The starting design was a 124-residue nanobody, modelled against the strands and neighboring loops of a glyoxalase from Pseudomonadota.

Target sequence: MIGYVTLGTNNYDKAVAFYDALMGEMGAGRFMESDSFVAWATAPDAPSVCVIKPHDGKPATVGNGVMVALHVESPEKVDALYKKVLELGGTDEGEPGERMDGFYAAYFRDLDGNKLNFFAMTSA

Starting nanobody: QVKLEESGGGSVQTGGSLRLTCAASGRTSSIDYMGWFRQAPGKEREFVSGILLEYGATGYADSVKGRFTISRDNAKNTVDLQMNSLKPEDTAIYYCAAGSTFYGARRPRAYDYWGQGTQVTVSS

Co-folded model of the target and the binder:
């Protein structure tokens, strides 16, 4: 259903480096890029995460209530990616843990304050 | 409606260069992504390169990366494909295509508009 999501940045080079490292840990690479836009995906027709300089030239802002949830294969992967986010300069928004009914997640903000999580479903 | 016309095809020796141009006319505000596909005799049409018109973001098939460069001129509604270091296996009919999204854009069915094609022949 979702084809792609764009995340605005005021720190393009740093944001691209952040997502290159993070997406690489998820097996995703760049499949489209320019000086103002990068898209990462695991395959050419898979859903993608994108970083963009706003095309109207104004500063990017964080959407209140917007969050991107990134599905990963296990709680162990959630833990590893959360640690990687902090090493890359991301901000904690909820430490790794089970929330309910086998939903294991960690929440963070990227370098521009955009909110994301990593989550895995468990056999609970 | 959008009409696409390719030009610049022809014959060249191995190692040579050609530049293809695709000119879009009609309701060009309805297109956001343009791409090049090619079809060799007896083979399926394959993705070569694409460009997101608003942001200039580009993508390439692995077989042409580093040798081909896609660019656009939004004022002229044209997209060019600079093809360098050509090989006999690049011989094909090259088609310009246009659609409204880069999601799934490496597959022919993602595109609403197609040009008639231009022949590129690379001799050994």
């Amino acid at each position: 259903m979702i084809g792609y999501v764009t995340l605005g940045t005021n720190n393009y080079d740093k944001a691209v480096a952040f997502y290159d490292a993070l997406m690489g840990e998820m097996g995703a690479g760049r499949f489209m890029e320019s000086d103002s836009f990068v898209a990462w995906a695991t395959a050419p027709d898979a859903p993608s995460v994108c970083v963009i300089k706003p095309h109207d030239g104004k500063p990017a802002t964080v959407g209140n209530g917007v969050m991107v949830a990134l599905h990963v294969e296990s709680p162990e992967k959630v833990d590893a990616l959360y640690k990687k986010v902090l090493e890359l300069g991301g901000t904690d928004e909820g430490e790794p843990g089970e929330r309910m009914d086998g939903f294991y997640a960690a929440y963070f903000r990227d370098l521009d304050g955009n909110k994301l999580n990593f989550f895995a479903m468990t056999s609970a | 409606q959008v009409k696409l016309e390719e030009s610049g095809g022809g014959s060249v020796q191995t190692g040579g260069s050609l530049r293809l141009t695709c000119a879009a006319s009609g309701r060009t505000s309805s297109i956001d992504y343009m791409g090049w596909f090619r079809q060799a005799p007896g083979k399926e049409r394959e993705f070569v390169s694409g460009i997101l018109l608003e942001y200039g973001a580009t993508g390439y098939a692995d077989s042409v990366k580093g040798r081909f460069t896609i660019s656009r001129d939004n004022a002229k509604n044209t997209v060019d494909l600079q093809m360098n270091s050509l090989k006999p296996e690049d011989t094909a009919i090259y088609y310009c295509a246009a659609g409204s999204t880069f999601y799934g854009a490496r597959r022919p069915r993602a595109y609403d508009y197609w040009g008639q094609g231009t022949q590129v022949t690379v001799s050994s």

Residues are numbered sequentially along each chain, not by an antibody scheme. All structures and binding outcomes here were computed, and none was measured.

The nanobody's CDR3 loop set Phe102 against a largely aromatic patch formed by the target's Tyr4, Phe31, Phe37 and Ala39. Nearby, its Tyr103 and Arg106 hydrogen-bonded to the target backbone at Asp45 and Phe31, respectively, and its Arg107 made a salt bridge with Asp45. CDR2 lay across the target's Met32, Glu33, Phe37, Ile52 and His55, while Tyr33 of CDR1 also rested on Met32. Each new design was made from the best one so far, called the template.

## Design 1: Glu54 and Phe102

Changing Glu54 to Ser and Phe102 to Leu was predicted to destabilize the complex, so the template stayed. Glu54 had hydrogen-bonded to the target's His55, and Phe102 had covered the aromatic patch. Smaller side chains might fall short at either site, but no reliable pose emerged to show this.

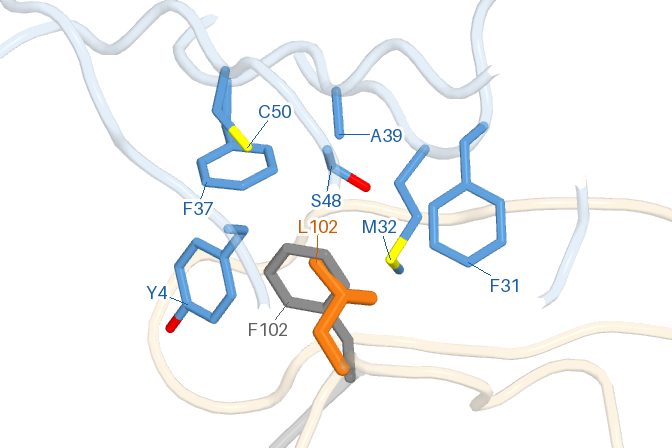
Phe102 to Leu, with the old side chain in gray, the new one in orange, and target residues including Tyr4, Phe31 and Phe37 in blue. In every panel, a dashed line is a polar contact in that particular model; the text counts only contacts that most of the models share.

## Design 2: Gly50 and Tyr55

Gly50 to Ser with Tyr55 to His came out behind in the prediction. Gly50 had grazed the target's Met32, while Tyr55 had leaned on the target's Ile52 and His55. A smaller, more polar ring may suit that surface less well, though the new placement was uncertain.

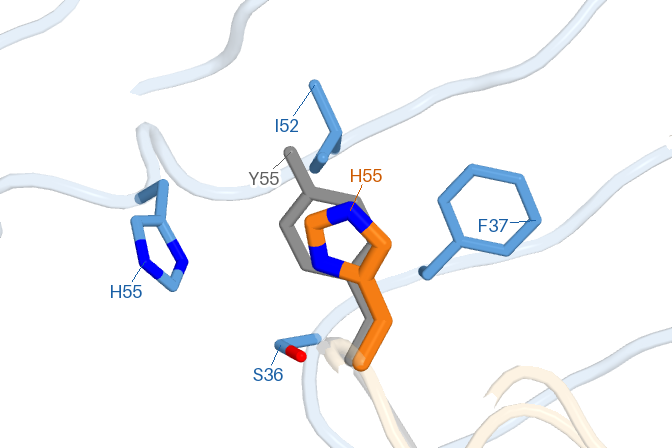
The binder's Tyr55 to His, beside target residues Phe37, Ile52 and His55.

## Design 3: Ala57 and Thr58

Ala57 to Lys and Thr58 to Tyr were together disfavored by the calculation. Ala57 had nestled among the target's Met32, Glu33 and Phe37, and Thr58 had shared a backbone hydrogen bond with Glu33. Such a close approach may leave little room for bulk, but the model could not place this design with confidence.

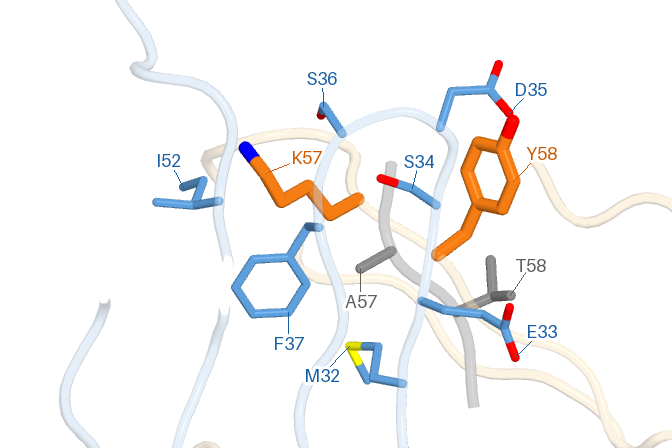
Ala57 to Lys and Thr58 to Tyr, near target residues Met32, Glu33 and Phe37.

## Design 4: Ala57 and Phe102

Pairing Ala57 to Gly with Phe102 to Val was predicted to destabilize the complex. Both substitutions removed nonpolar surface that had touched the target's Phe37 and its neighbors. Lost packing is a plausible cause, although the new contacts could not be established.

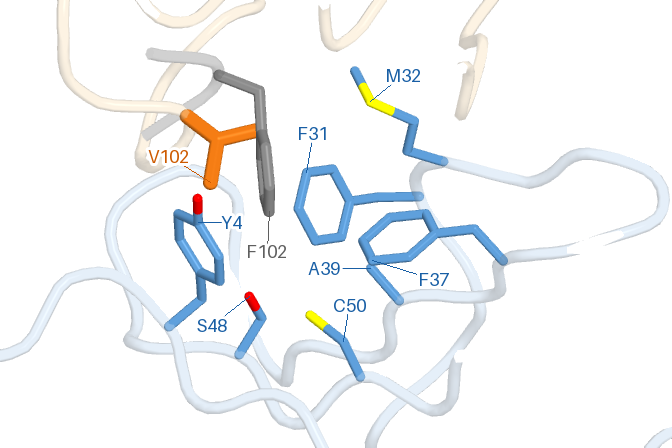
Phe102 to Val, among target residues Tyr4, Phe31, Phe37 and Ala39.

## Design 5: Tyr33 and Arg107

With Tyr33 to Val and Arg107 to Leu, the design came out ahead in the prediction and became the template. Val33 only brushed the target's Met32, where tyrosine had packed. Leu107 gave up the salt bridge and lay against the target's Pro44 and Asp45, while the binder's Arg106 lost its contact with Pro44.

Salt bridges exposed to water often contribute little, so covering a proline ring may have been a good trade. Neither substitution was tested alone, however.

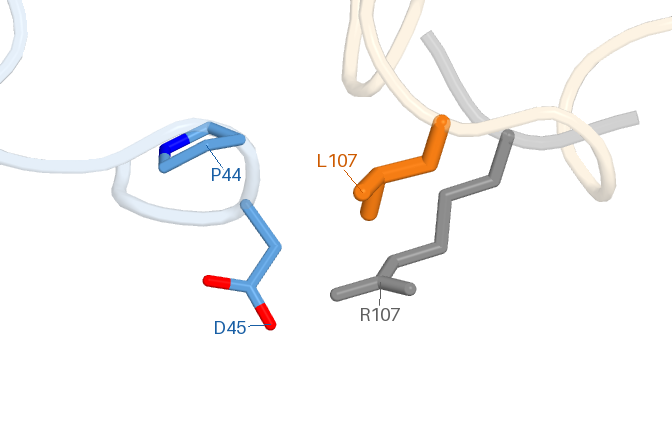
Arg107 to Leu, beside target residues Pro44 and Asp45.

## Design 6: Ile51

Ile51 to Tyr was favored by the calculation and carried forward. This CDR2 position went from having no consistent target contact to skimming the target's Met32. So light a touch does not readily explain the gain.

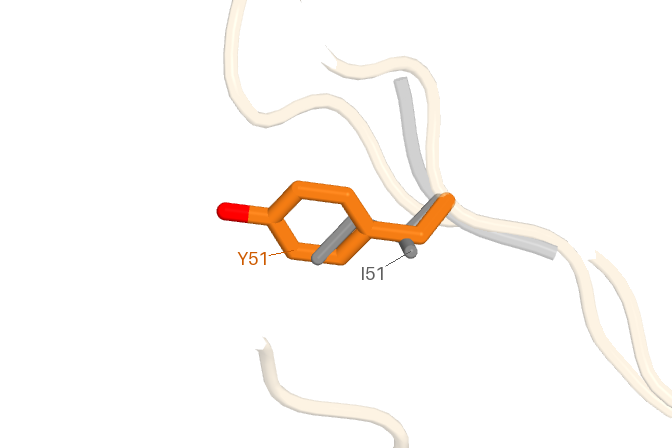
Ile51 to Tyr, with no target residue near enough to draw.

## Design 7: Ala105

Ala105 to Val was predicted to stabilize the complex, and it joined the template. Alanine had hardly reached the target's Phe31, whereas valine packed against both Phe31 and Met32. Its extra methyl groups probably filled space beside these hydrophobic side chains.

Elsewhere in CDR3, Phe102 gained contact with the target's Cys50, and Tyr103 with the target's Ala46. The binder's Arg106 moved its hydrogen bond from the target backbone at Phe31 to that at Ala43.

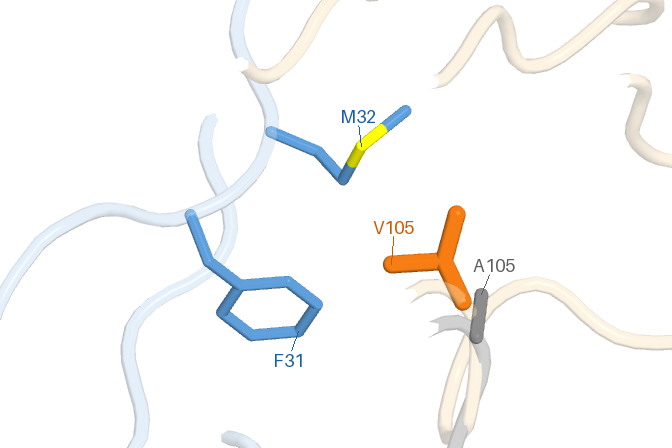
Ala105 to Val, next to target residues Phe31 and Met32.

## Design 8: Gly59

Gly59 to Trp fell far behind in the prediction and was dropped. Glycine had sat just within reach of the target's Phe31 and Met32. A large indole ring may not fit there, though without a dependable pose a clash remains conjecture.

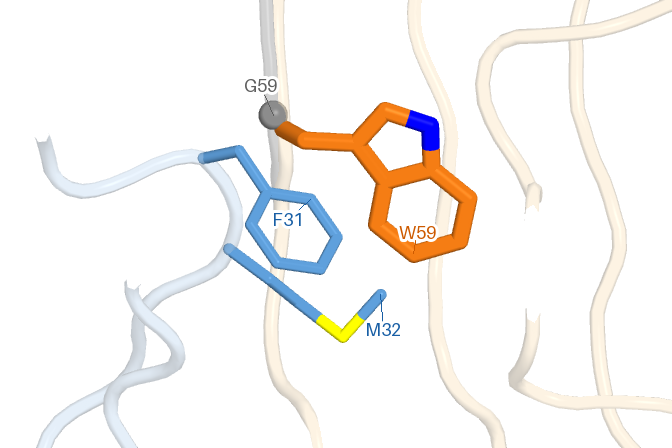
Gly59 to Trp, near target residues Phe31 and Met32.

## Design 9: Phe102 and Tyr111

Phe102 to Trp and Tyr111 to Gln together came out ahead in the prediction, giving a new template. Trp102 kept phenylalanine's contacts with the target's Tyr4, Phe31, Phe37 and Cys50, reached Ala39, and added a hydrogen bond to Tyr4. The binder's Tyr103 traded its links to the target's Asp45 and Ala46 for packing against Tyr4, and the binder's Leu52 shifted from the target's Phe37 to Met32.

Position 111 had no lasting target contact before or after. Tryptophan, with its broader ring and hydrogen-bond donor, is therefore the likelier contributor, but this pair did not separate the two effects.

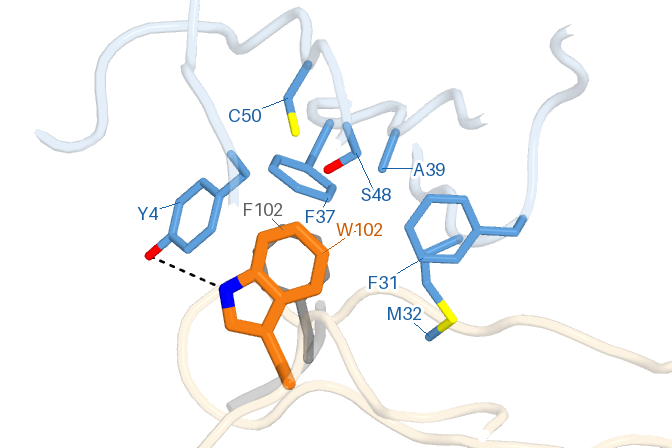
Phe102 to Trp, among target residues Tyr4, Phe31, Phe37, Ala39 and Cys50.

## Design 10: Gly99

Gly99 to Ala was strongly disfavored by the calculation. Neither residue steadily touched the target, yet the binder's Trp102 lost its hydrogen bond to the target's Tyr4, and Val105 lost contact with the target's Met32. The binder's Arg106 switched its bond from the target's Ala43 back to Phe31. Glycine may permit a backbone shape or a tight fit that positions the rest of CDR3.

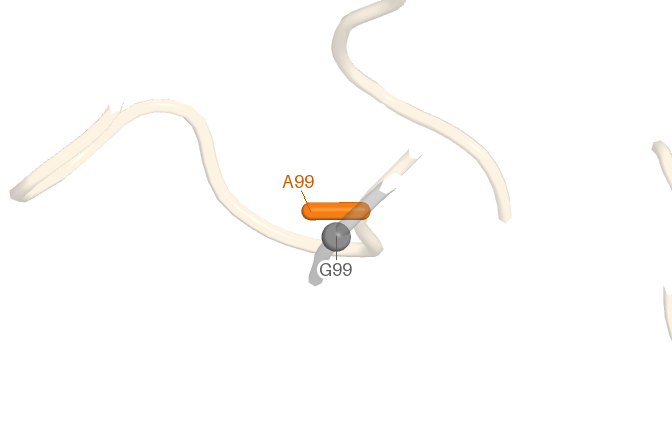
Gly99 to Ala, with no target residue close enough to appear.

## Design 11: Arg106 and Leu107

Combining Arg106 to Gly with Leu107 to Tyr was predicted to destabilize the complex greatly. Arg106 had packed against the target's Phe31 and Pro44 and bonded to its Ala43 backbone, while glycine barely reached the first two. Tyr107 kept leucine's contact with the target's Asp45 but not Pro44.

The binder's Tyr103 moved from the target's Tyr4 to Asp45, and Trp102 gained contact with the target's Ser48 but lost its bond to Tyr4. Uncovering Pro44 may have been costly, and both substitutions had a part in that change.

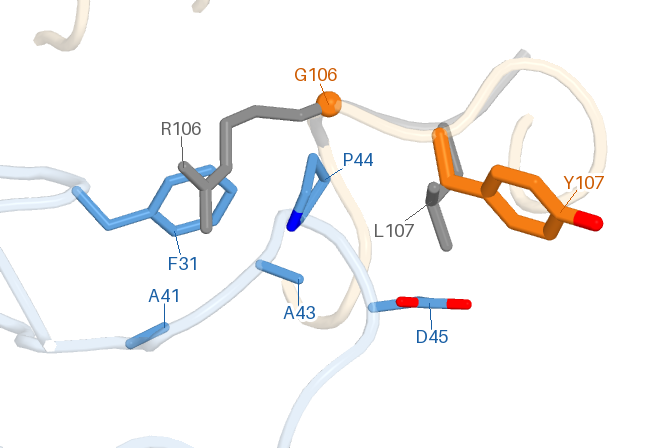
Arg106 to Gly and Leu107 to Tyr, near target residues Phe31, Ala43, Pro44 and Asp45.

## Design 12: Arg109

Arg109 to Gly came out about level in the prediction, and the template was retained. Neither residue held a steady contact with the target. The binder's Leu52 regained the target's Phe37, and its Tyr103 exchanged packing on the target's Tyr4 for a bond to the Asp45 backbone, which suggests that these arrangements were roughly equivalent.

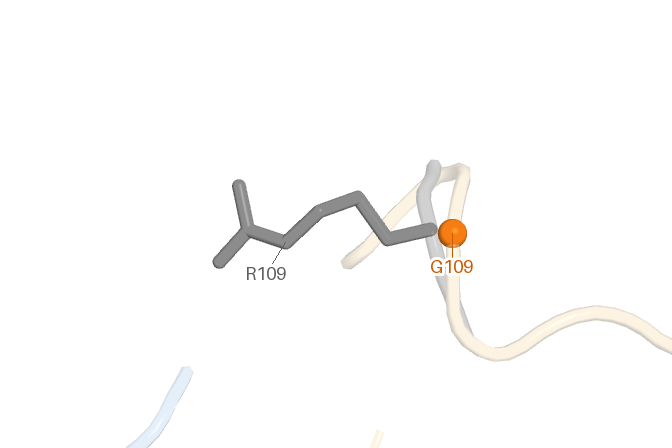
Arg109 to Gly, with no target residue within drawing range.

## Design 13: Trp102

Trp102 to Ile left the design far behind in the prediction. Isoleucine still touched the target's Tyr4 and Phe37, but lost Phe31, Ala39, Cys50 and the hydrogen bond to Tyr4. Among other shifts, the bond from the binder's Arg106 returned from the target's Ala43 to Phe31. Hydrophobicity alone was apparently not enough for a patch this broad.

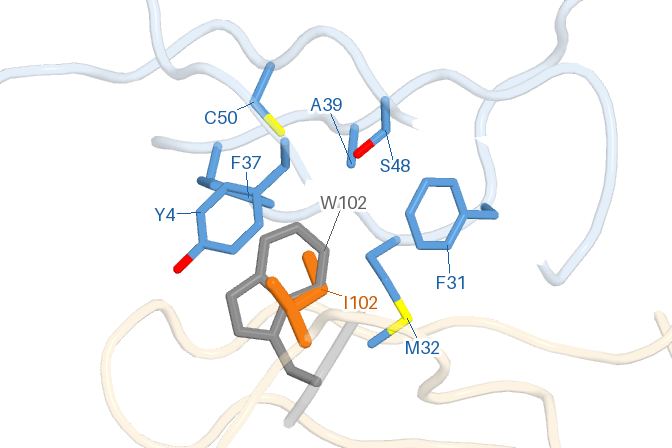
Trp102 to Ile, among target residues Tyr4, Phe31, Phe37, Ala39 and Cys50.

## Design 14: Tyr55 and Leu107

Tyr55 to Gly with Leu107 to Ile was heavily disfavored by the calculation. Tyr55 had covered the target's Phe37, Ile52 and His55, and Leu107 the target's Pro44 and Asp45. Removing a whole ring seems the more drastic change, but the pose was unresolved, and isoleucine's different branching may also have mattered.

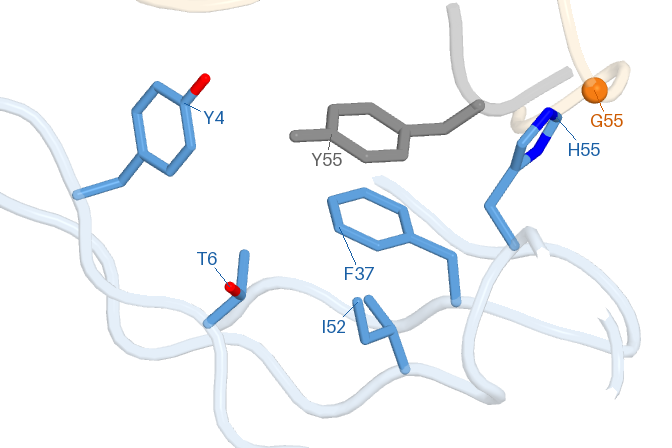
The binder's Tyr55 to Gly, beside target residues Phe37, Ile52 and His55.

## Design 15: Val105

Reverting Val105 to Ala was predicted to destabilize the complex markedly. Packing against the target's Phe31 and Met32 disappeared. The binder's Tyr103 moved from the target's Tyr4 to Asp45, and its Arg106 bonded to the target's Phe31 instead of Ala43. Together with design 7, this suggests that valine both filled a gap and helped position its neighbor.

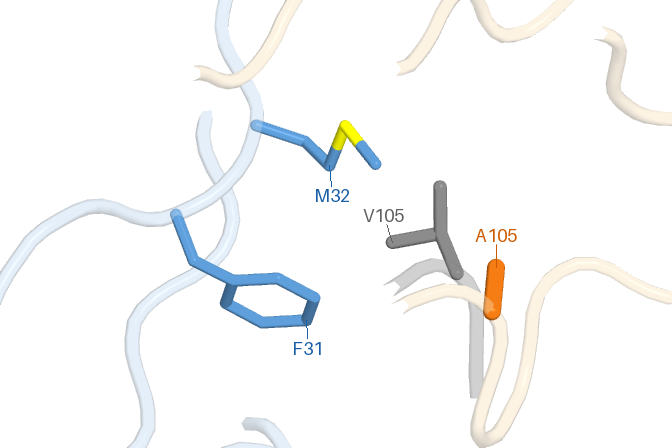
Val105 to Ala, next to target residues Phe31 and Met32.

## Design 16: Thr58

Thr58 to Phe came out far behind in the prediction and was not kept. Its backbone hydrogen bond with the target's Glu33 survived, while the binder's Arg106 again switched its bond from the target's Ala43 to Phe31. The local contacts do not explain so large a loss.

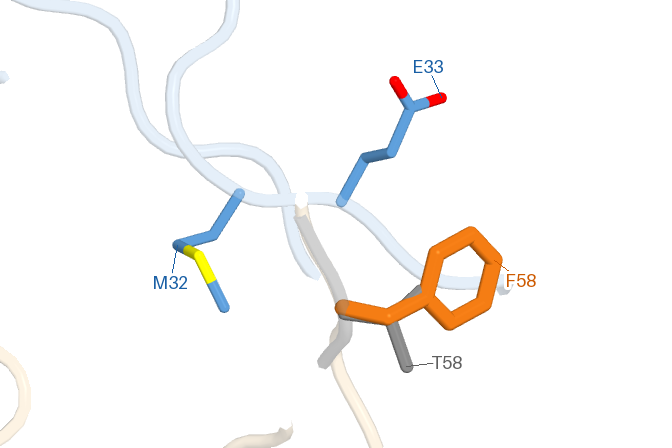
Thr58 to Phe, beside target residues Met32 and Glu33.

## The resulting nanobody and its lessons

Design 9 was the best overall, far ahead of the start in the prediction and with a confidently modelled interface. It carried Tyr33 to Val, Ile51 to Tyr, Phe102 to Trp, Ala105 to Val, Arg107 to Leu and Tyr111 to Gln.

Final sequence: QVKLEESGGGSVQTGGSLRLTCAASGRTSSIDVMGWFRQAPGKEREFVSGYLLEYGATGYADSVKGRFTISRDNAKNTVDLQMNSLKPEDTAIYYCAAGSTWYGVRLPRAQDYWGQGTQVTVSS

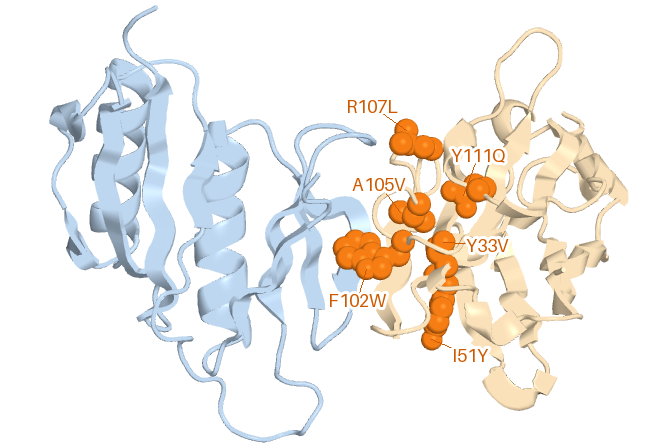
The whole final complex, with the target in pale blue, the binder in pale orange, and side chains that differ from the start as orange spheres.

Against this target, the predictions favor a largely hydrophobic interface built around CDR3. Binder position 102 is best served by a broad aromatic ring, with tryptophan spanning the target's Tyr4, Phe31, Phe37, Ala39 and Cys50. Valine is preferred to alanine at binder position 105, against the target's Phe31 and Met32. The favored pair beside the target's Ala43 to Asp45 loop is the binder's Arg106 and Leu107, which supply a hydrogen bond to the backbone and cover Pro44, with no apparent need for the original salt bridge.

In CDR2, the predictions favor keeping the aromatic Tyr55 over the target's Phe37, Ile52 and His55, along with the small Ala57 and Thr58 beside the target's Glu33, although the evidence for binder positions 55 and 57 comes only from paired substitutions. They disfavor large rings at binder positions 58 and 59, smaller aliphatic side chains at 102, and even an added methyl group at Gly99, which seems to support the interface without being part of it.